Biochemist: The target is the transcriptional regulator MraZ from Bacteroidota, or possibly one domain of it: MTTFIGDYPCKADSKGRIMLPSALKKQMAGAVQDRFVVKKDIFEKCLVLFPFDEWERQIKILRSKINPYNREHNKFLREFYKGTAEITLDGNNRMLIPRRLLEWAGILSGDVILAGQDGRILVLDKNTYESAGMKEDDFASLAEKILGGTPNEMNND

The starting minibinder is: SKEDREDRVFIEFLIFYLQDKISENGTVSDEDFKIARILAKGIKNPKLRAAFLEFLKRLRAILEARQ

In silico complex, binder last:
Amino acid sequence: MTTFIGDYPCKADSKGRIMLPSALKKQMAGAVQDRFVVKKDIFEKCLVLFPFDEWERQIKILRSKINPYNREHNKFLREFYKGTAEITLDGNNRMLIPRRLLEWAGILSGDVILAGQDGRILVLDKNTYESAGMKEDDFASLAEKILGGTPNEMNND
Amino acid sequence: SKEDREDRVFIEFLIFYLQDKISENGTVSDEDFKIARILAKGIKNPKLRAAFLEFLKRLRAILEARQ
């Protein structure tokens, strides 16, 4: 199981490409992996990178709760995958993040931080990272209540 | 527990879905709330399921107050 540690200043170019720091790539467990999924973070105005094997493991859980004969479940899956961006590193270990996600995350200047957080990597605007704590909005507060409600039970396995 | 961990992963995906809808549309439609409630039946722990349904109620109230 990969655990990412450290905060790394990076540059996003005009096309939205960011080189994955070699220090983070070296922290990836097992075989070299060049595939990620990027999503919007639930709690903060930043992006989350999932290594592809971590994403696949979690998707198996999602799919185990899907009834393929239920129209609402099928609509959920279709819309969920539509909102998911897959990333493959190029030959220079750069990732291309869709502009719409960079703009949502406020990554406008090209100065970014890639920060390890357990099995995921956060992508944040450097100025936001240095000047702000966790944002306070109602969605994030509600999500924290449900996702963070029983941390000991989540760790007992 | 292991089952509770799987429930929390599932809930996280449901929340991702709702977050995407808010980002795209500024709100969550009645249809999307219905989809979330139907999917909530897959949450096995009844306390977690009730908490997620309460999350949906509170989210709806917050979004309607912004209208």
């Amino acid at each position: 199981m990969t655990t990412f540690i450290g905060d790394y200043p990076c540059k996003a170019d005009s096309k939205g490409r960011i080189m994955l720091p070699s220090a983070l790539k070296k922290q990836m467990a097992g075989a070299v992996q060049d595939r990620f999924v990027v999503k919007k973070d639930i709690f903060e105005k930043c992006l989350v990178l999932f290594p592809f094997d971590e994403w696949e493991r979690q998707i198996k859980i999602l799919r185990s709760k899907i009834n393929p004969y239920n129209r609402e479940h099928n609509k959920f899956l279709r819309e969920f995958y539509k909102g998911t961006a897959e990333i493959t590193l190029d030959g220079n270990n750069r990732m291309l993040i869709p502009r719409r996600l960079l703009e949502w995350a406020g990554i406008l200047s090209g100065d970014v931080i890639l920060a390890g957080q357990d099995g995921r990597i956060l992508v944040l605007d450097k100025n936001t990272y240095e000047s702000a704590g966790m944002k306070e909005d109602d969605f994030a507060s509600l999500a924290e209540k449900i996702l963070g409600g029983t941390p000991n039970e989540m760790n007992n396995d | 527990s292991k089952e509770d961990r799987e429930d929390r992963v599932f809930i996280e995906f449901l929340i991702f879905y709702l977050q995407d809808k808010i980002s795209e549309n500024g709100t969550v439609s009645d249809e999307d709330f219905k989809i979330a409630r139907i999917l909530a039946k897959g949450i096995k722990n009844p306390k977690l399921r009730a908490a997620f349904l309460e999350f949906l109620k509170r989210l709806r109230a917050i979004l309607e107050a912004r209208q």

Structural biologist: All structures and binding effects here are computed by a model rather than measured.

Biochemist: The first design makes E12K, Q19S and F52M. What do those binder residues touch?

Structural biologist: Glu12 lies against target Ile42 and forms a salt bridge with Arg120. Gln19 hydrogen-bonds to the target's Asp41 backbone and rests on Phe139, while Phe52 grazes target Ile146. The predicted effect is strongly negative, with no reliable placement of the binder. Putting lysine opposite arginine is a plausible cause, though not an isolated one.

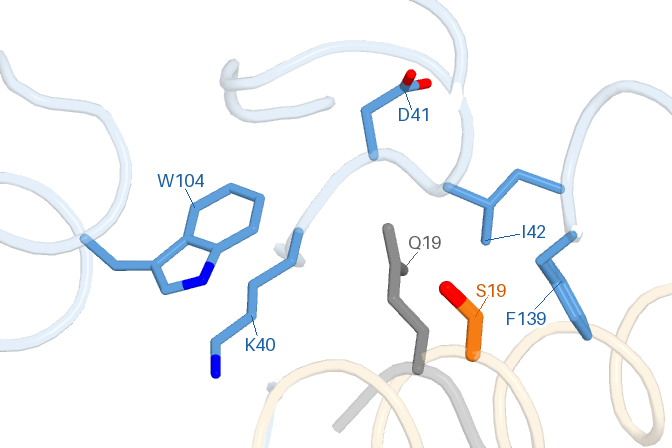
Q19S near target Lys40, Asp41 and Phe139, with the old side chain gray, the new one orange and target residues blue. In every panel, a dashed line is a polar contact in that particular model; some don't hold up in repeat predictions, and the text doesn't count them.

Biochemist: What about D7H with V9S?

Structural biologist: In helix 1, Asp7 pairs with target Lys65, and Val9 sits against target Gln58 and Ile61. Again the predicted effect is strongly negative and the binding arrangement uncertain. Giving up both a negative charge and a hydrophobic side chain may loosen this end of the helix.

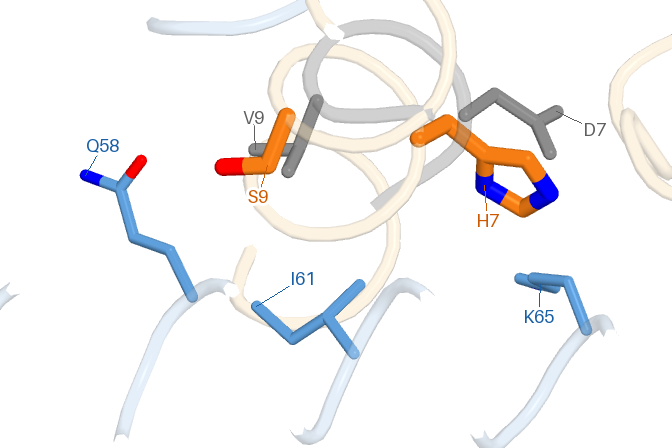
V9S and D7H beside target Gln58, Ile61 and Lys65.

Biochemist: And V9I with Y17W?

Structural biologist: Val9 has the contacts just described, and Tyr17 lies on target Phe76 and Glu79. The predicted effect is clearly positive, so both substitutions enter the parent sequence. Ile9 keeps the same partners, while Trp17 stays on Phe76 and hydrogen-bonds to Glu79. Its indole may suit this spot by offering both a nonpolar face and a donor. Binder Asp32 also gains a salt bridge with target Lys75, though Lys34 loses one with target Glu72.

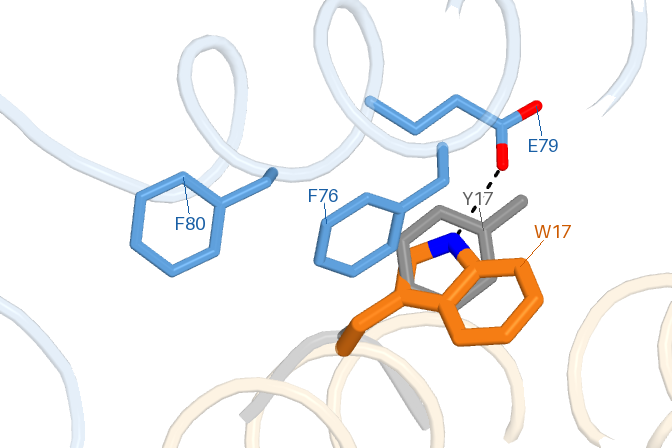
Y17W with target Phe76, Glu79 and Phe80.

Biochemist: How do E6R, L14T and L59I fare?

Structural biologist: Glu6 touches target Ile61, Leu14 target Phe76, and Leu59 target Phe139. Their predicted effect is neutral, so the parent sequence stands. Arg6 adds a hydrogen bond to target Ser64, Thr14 hardly reaches Phe76, and Ile59 keeps similar packing. Small gains and losses may cancel.

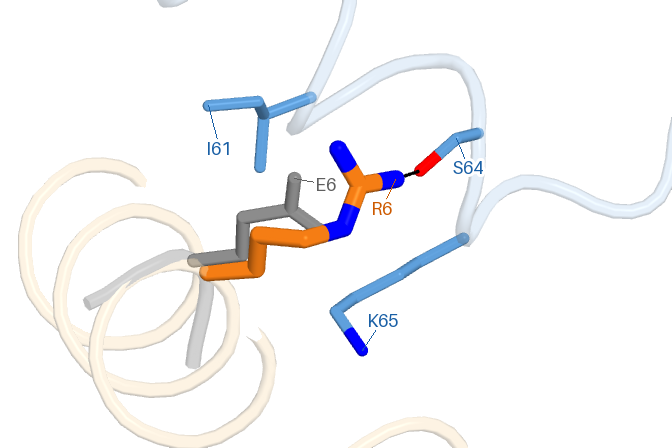
E6R near target Ile61, Ser64 and Lys65.

Biochemist: Suppose the pair is E6Q and F52L.

Structural biologist: Glu6 rests on target Ile61, and Phe52 only brushes target Ile146. The predicted effect is severely negative, leaving no trustworthy pose. Those modest contacts don't explain it. Since position 6 tolerates arginine, and both designs replacing Phe52 lose their pose, the ring may support the binder's own fold.

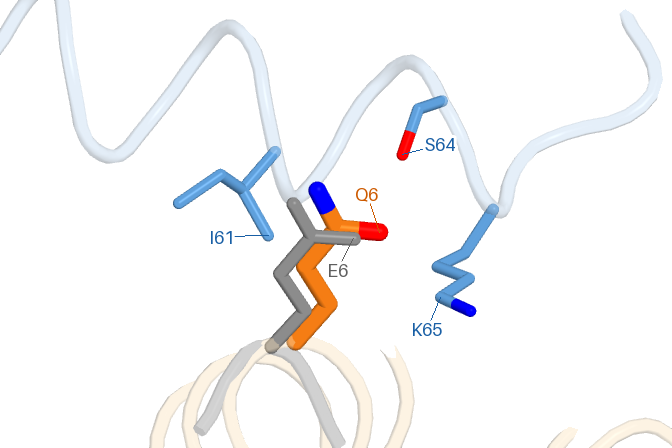
E6Q alongside target Ile61, Ser64 and Lys65.

Biochemist: What happens with F13V and K44W?

Structural biologist: Phe13 nestles among target Trp55, Gln58, Ile59, Leu62 and Phe80, while Lys44, in a loop, skims target Lys65. Here the predicted effect is strongly negative. Val13 retains only Leu62 and Phe80, and Trp44 remains peripheral. Valine is probably too short for this largely hydrophobic pocket, and its branching is less favorable in a helix.

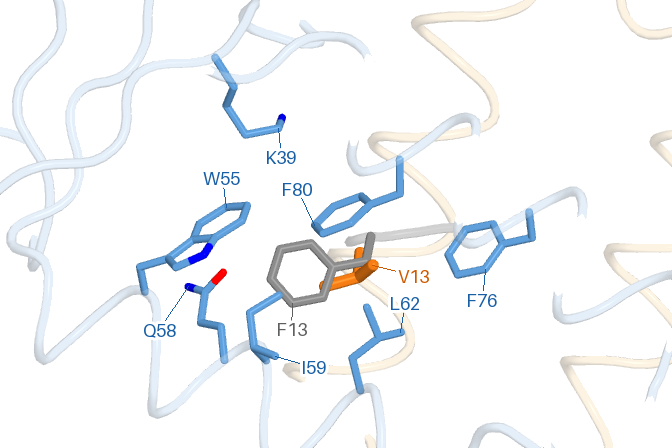
F13V among target Trp55, Gln58, Ile59, Leu62 and Phe80.

Biochemist: Take E12S, K21N, S23V and L39V together.

Structural biologist: Glu12 pairs with target Arg120, and Lys21 with target Glu79, though it also sits near target Lys75. Ser23 hydrogen-bonds to target Lys40, and Leu39 contacts target His73 and Phe76. The predicted effect is heavily negative. Ser12 now touches target Leu147, Asn21 has no steady partner, Val23 meets target Trp104, and Val39 keeps its neighbors. The lost salt bridges and hydrogen bond likely outweigh the new packing.

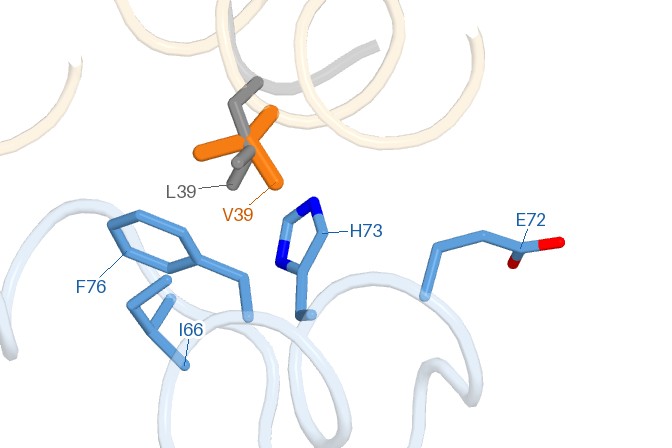
L39V facing target Glu72, His73 and Phe76.

Biochemist: What of F13L, G42L, P46S and R58N?

Structural biologist: Phe13 occupies the pocket by target Trp55, and Gly42 makes a backbone hydrogen bond to target Lys65. Pro46 has no lasting contact, and Arg58 leans on target Leu142. This design has a plainly positive predicted effect and becomes the parent sequence. Leu13 keeps the pocket contacts except Ile59, apparently reaching where valine cannot. Leu42 preserves the hydrogen bond and adds packing against target Lys65 and His73. Ser46 stays clear of the target, and Asn58 remains on Leu142. No substitution can be credited alone.

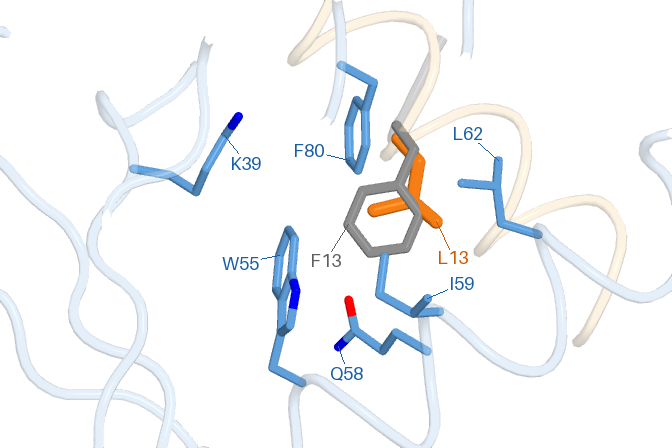
F13L surrounded by target Trp55, Gln58, Ile59, Leu62 and Phe80.

Biochemist: Do R8K and A50K change anything?

Structural biologist: Arg8 lightly touches target Ile146, Leu147 and Met154, and Ala50 has no steady partner. The predicted effect is negligible, and neither is kept. Lys8 just brushes target Leu147 and Thr150, and Lys50 finds no partner, as might be expected away from the interface core.

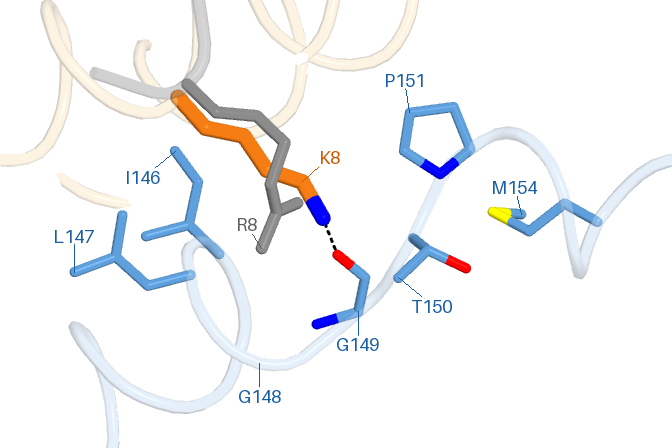
R8K near target Ile146, Leu147, Thr150 and Met154.

Biochemist: How about D4R, F10Q, I15W and W17V?

Structural biologist: Asp4 grazes target Met154, and Phe10 covers target Leu62 and Lys65. Ile15 fits among target Ile42, Phe139, Ala143 and Leu147, while Trp17 engages target Phe76 and Glu79. A large negative effect is predicted, without a dependable pose. Removing aromatic rings at 10 and 17 while crowding position 15 could disrupt much of the helix's binding face.

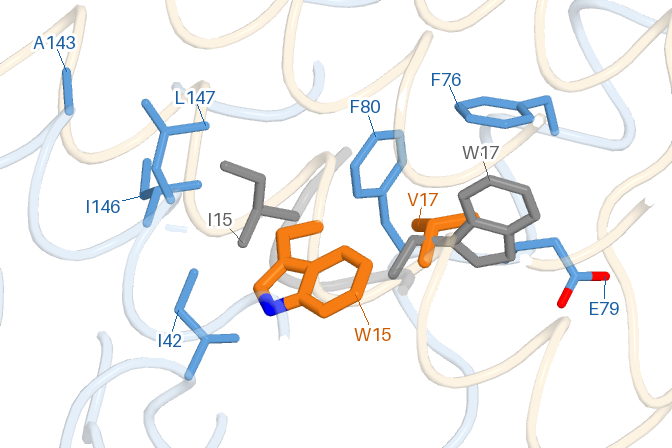
I15W and W17V with target Ile42, Phe76, Glu79 and Leu147.

Biochemist: And the combination R8Y, I9L, D32E and F55I?

Structural biologist: Arg8 skims the area around target Leu147, and Ile9 contacts target Gln58 and Ile61. Asp32 pairs with target Lys75, and Phe55 lies across target Phe139, Leu142 and Ala143. The predicted effect is sharply negative. Tyr8 gains packing on Leu147 and a hydrogen bond to the target's Gly149 backbone. However, Leu9 loses Gln58, Ile55 trades Phe139 and Ala143 for Ile146, and Glu32 loses its salt bridge while staying near the like-charged target Glu79. Trp17's hydrogen bond also disappears, so the cost is probably shared.

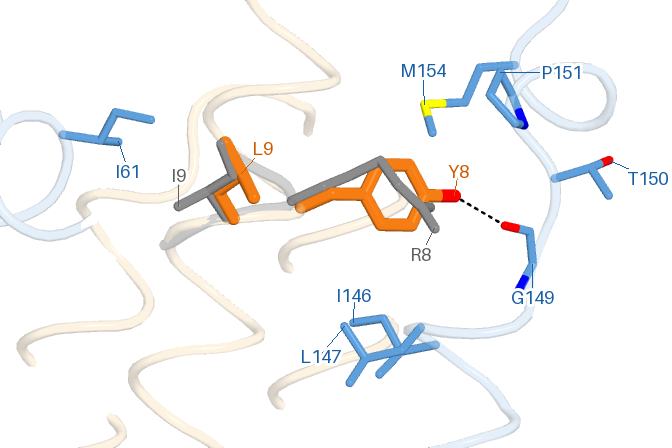
R8Y and I9L with target Ile61, Leu147 and Gly149.

Biochemist: What comes of F16I, E24D, L59I and R66Y?

Structural biologist: Phe16 sits against target Lys39, Ile42 and Phe50, and Leu59 against target Phe139 and Leu142. Glu24 has no steady contact, and Arg66 barely reaches target Asp138. The predicted effect is strongly negative. Ile16 exchanges Phe50 for target Phe80, while the other substitutions alter little. Binder Leu13 loses target Trp55, and binder Asp20 its salt bridge with Lys39. Since L59I also appears in a neutral design, losing the ring at 16 is the likelier cause.

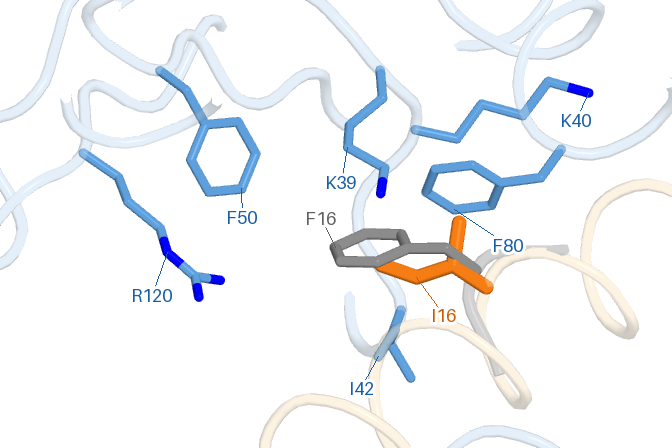
F16I beside target Lys39, Ile42, Phe50 and Phe80.

Biochemist: Consider D4Q, E6L, I35M and L42N.

Structural biologist: Asp4 brushes target Met154, and Glu6 touches target Ile61. Ile35 rests on target Glu72 and Lys75, and Leu42 on target Lys65 and His73. Together they have a plainly negative predicted effect. Gln4 has no steady contact, Leu6 keeps Ile61, and Met35 adds target Phe76. Asn42 holds Lys65 but loses His73, and Trp17 loses its hydrogen bond to target Glu79. These losses may contribute, but the cause is unclear.

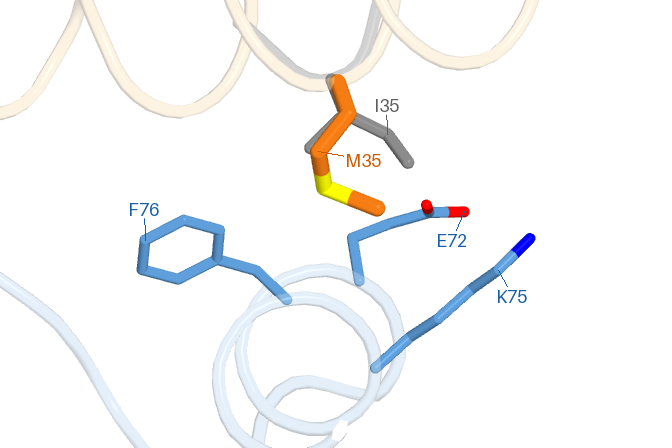
I35M with target Glu72, Lys75 and Phe76.

Biochemist: What about I9V, I15A, S23W and L42G?

Structural biologist: Ile9 and Leu42 have the partners just mentioned, Ile15 fills the hollow by target Ile42, Phe139 and Leu147, and Ser23 hydrogen-bonds to target Lys40. The predicted effect is about neutral, leaving the parent sequence unchanged. Val9 keeps its contacts, Ala15 retains only Phe139, and Gly42 only its backbone hydrogen bond. Trp23 spreads across target Lys40, Arg100 and Trp104, perhaps compensating. The result also cautions against attributing earlier gains to Ile9 or Leu42.

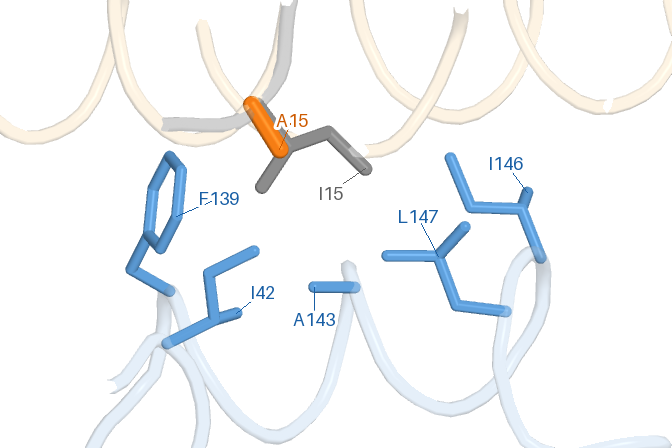
I15A opposite target Ile42, Phe139, Ala143 and Leu147.

Biochemist: How does R8K do alongside S23D and D30K?

Structural biologist: Arg8 is in light contact around target Leu147, Ser23 bonds to target Lys40, and Asp30 has no steady partner. The predicted effect is clearly positive, and all three join the parent sequence. Asp23 forms a salt bridge with Lys40 and a hydrogen bond to target Trp104. Binder Gln19 switches its hydrogen bonding from target Asp41 to the Lys40 backbone and Lys135. Lys8 stays marginal and Lys30 finds no partner, so charge matching at 23 is the likeliest explanation.

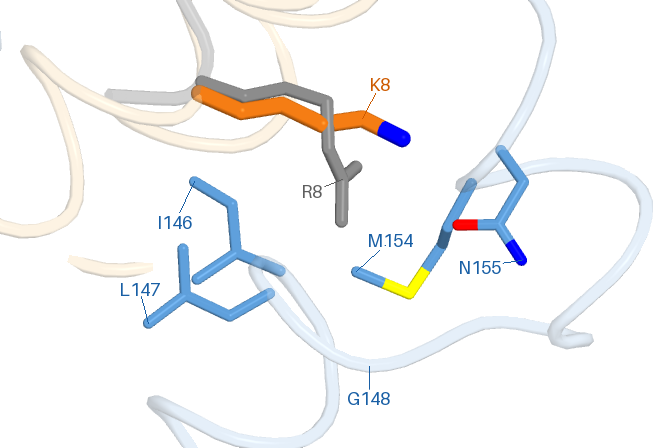
R8K next to target Ile146, Leu147 and Met154.

Biochemist: And D7E, I15F, F16D and R66K?

Structural biologist: Asp7 pairs with target Lys65, Ile15 occupies its hollow, Phe16 contacts target Lys39, Ile42 and Phe50, and Arg66 has no lasting contact. The predicted effect is plainly negative. Glu7 keeps the salt bridge, Phe15 adds target Ile146, and Lys66 grazes target Asp138. Asp16 pairs with Lys39 but abandons Ile42 and Phe50, and Leu13 again loses target Trp55. A salt bridge seems a poor replacement for the ring's packing.

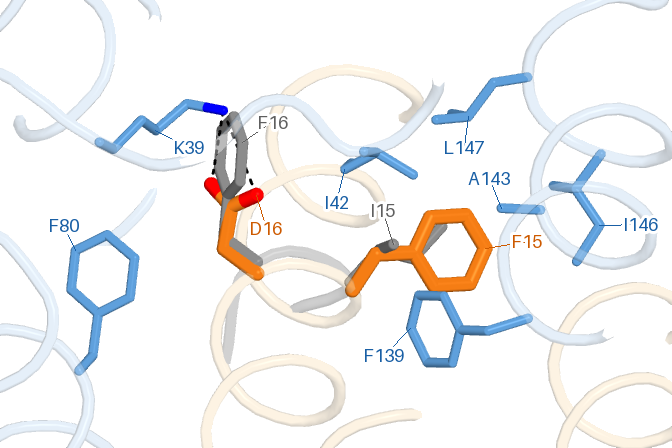
I15F and F16D with target Lys39, Ile42, Phe139 and Ile146.

Biochemist: What do A36G, A50K and A61K do?

Structural biologist: None of these alanines has a steady target contact. The predicted effect is essentially nil, and they are not adopted. The replacements make no lasting contacts either, which probably explains the indifference.

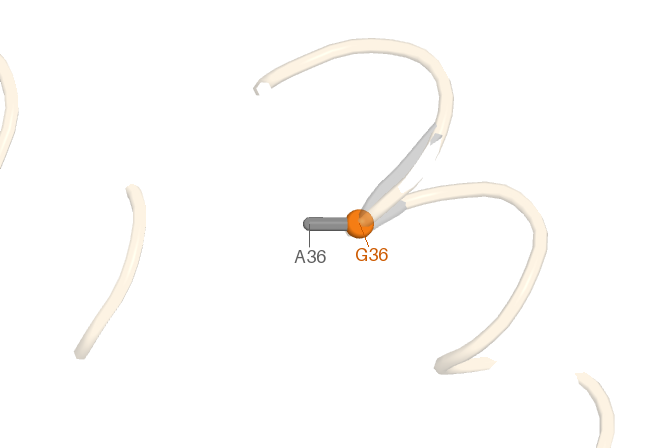
A36G, with no target residue close enough to draw.

Biochemist: Which design is best overall?

Structural biologist: The one carrying R8K, V9I, F13L, Y17W, S23D, D30K, G42L, P46S and R58N. It is predicted to bind far better than the start, with a confidently modelled interface: SKEDREDKIFIELLIFWLQDKIDENGTVSKEDFKIARILAKLIKNSKLRAAFLEFLKNLRAILEARQ

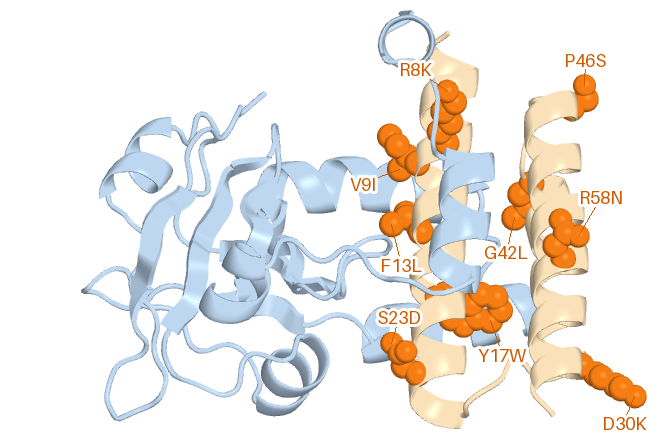
The final complex, with the target pale blue, the binder pale orange and side chains differing from the start as orange spheres.

Biochemist: So what does this target want from a binder?

Structural biologist: The predictions favor a hydrophobic face on helix 1: Phe10 over target Leu62, leucine or phenylalanine at 13 by target Trp55 and Phe80, Phe16 against target Ile42 and Phe50, and Trp17 by target Phe76 and Glu79. Binder Ile15, Phe55 and Leu59 cover the patch around target Phe139. At the edges, they favor acids at binder positions 7, 12, 20, 23 and 32, facing target Lys65, Arg120, Lys39, Lys40 and Lys75, respectively, and Lys21 opposite target Glu79.

Most substitutions come in groups, so individual preferences remain inferences. Still, the predictions argue against valine at 13, removing the rings at 10, 16, 17, 52 or 55, and giving up the acid opposite Arg120.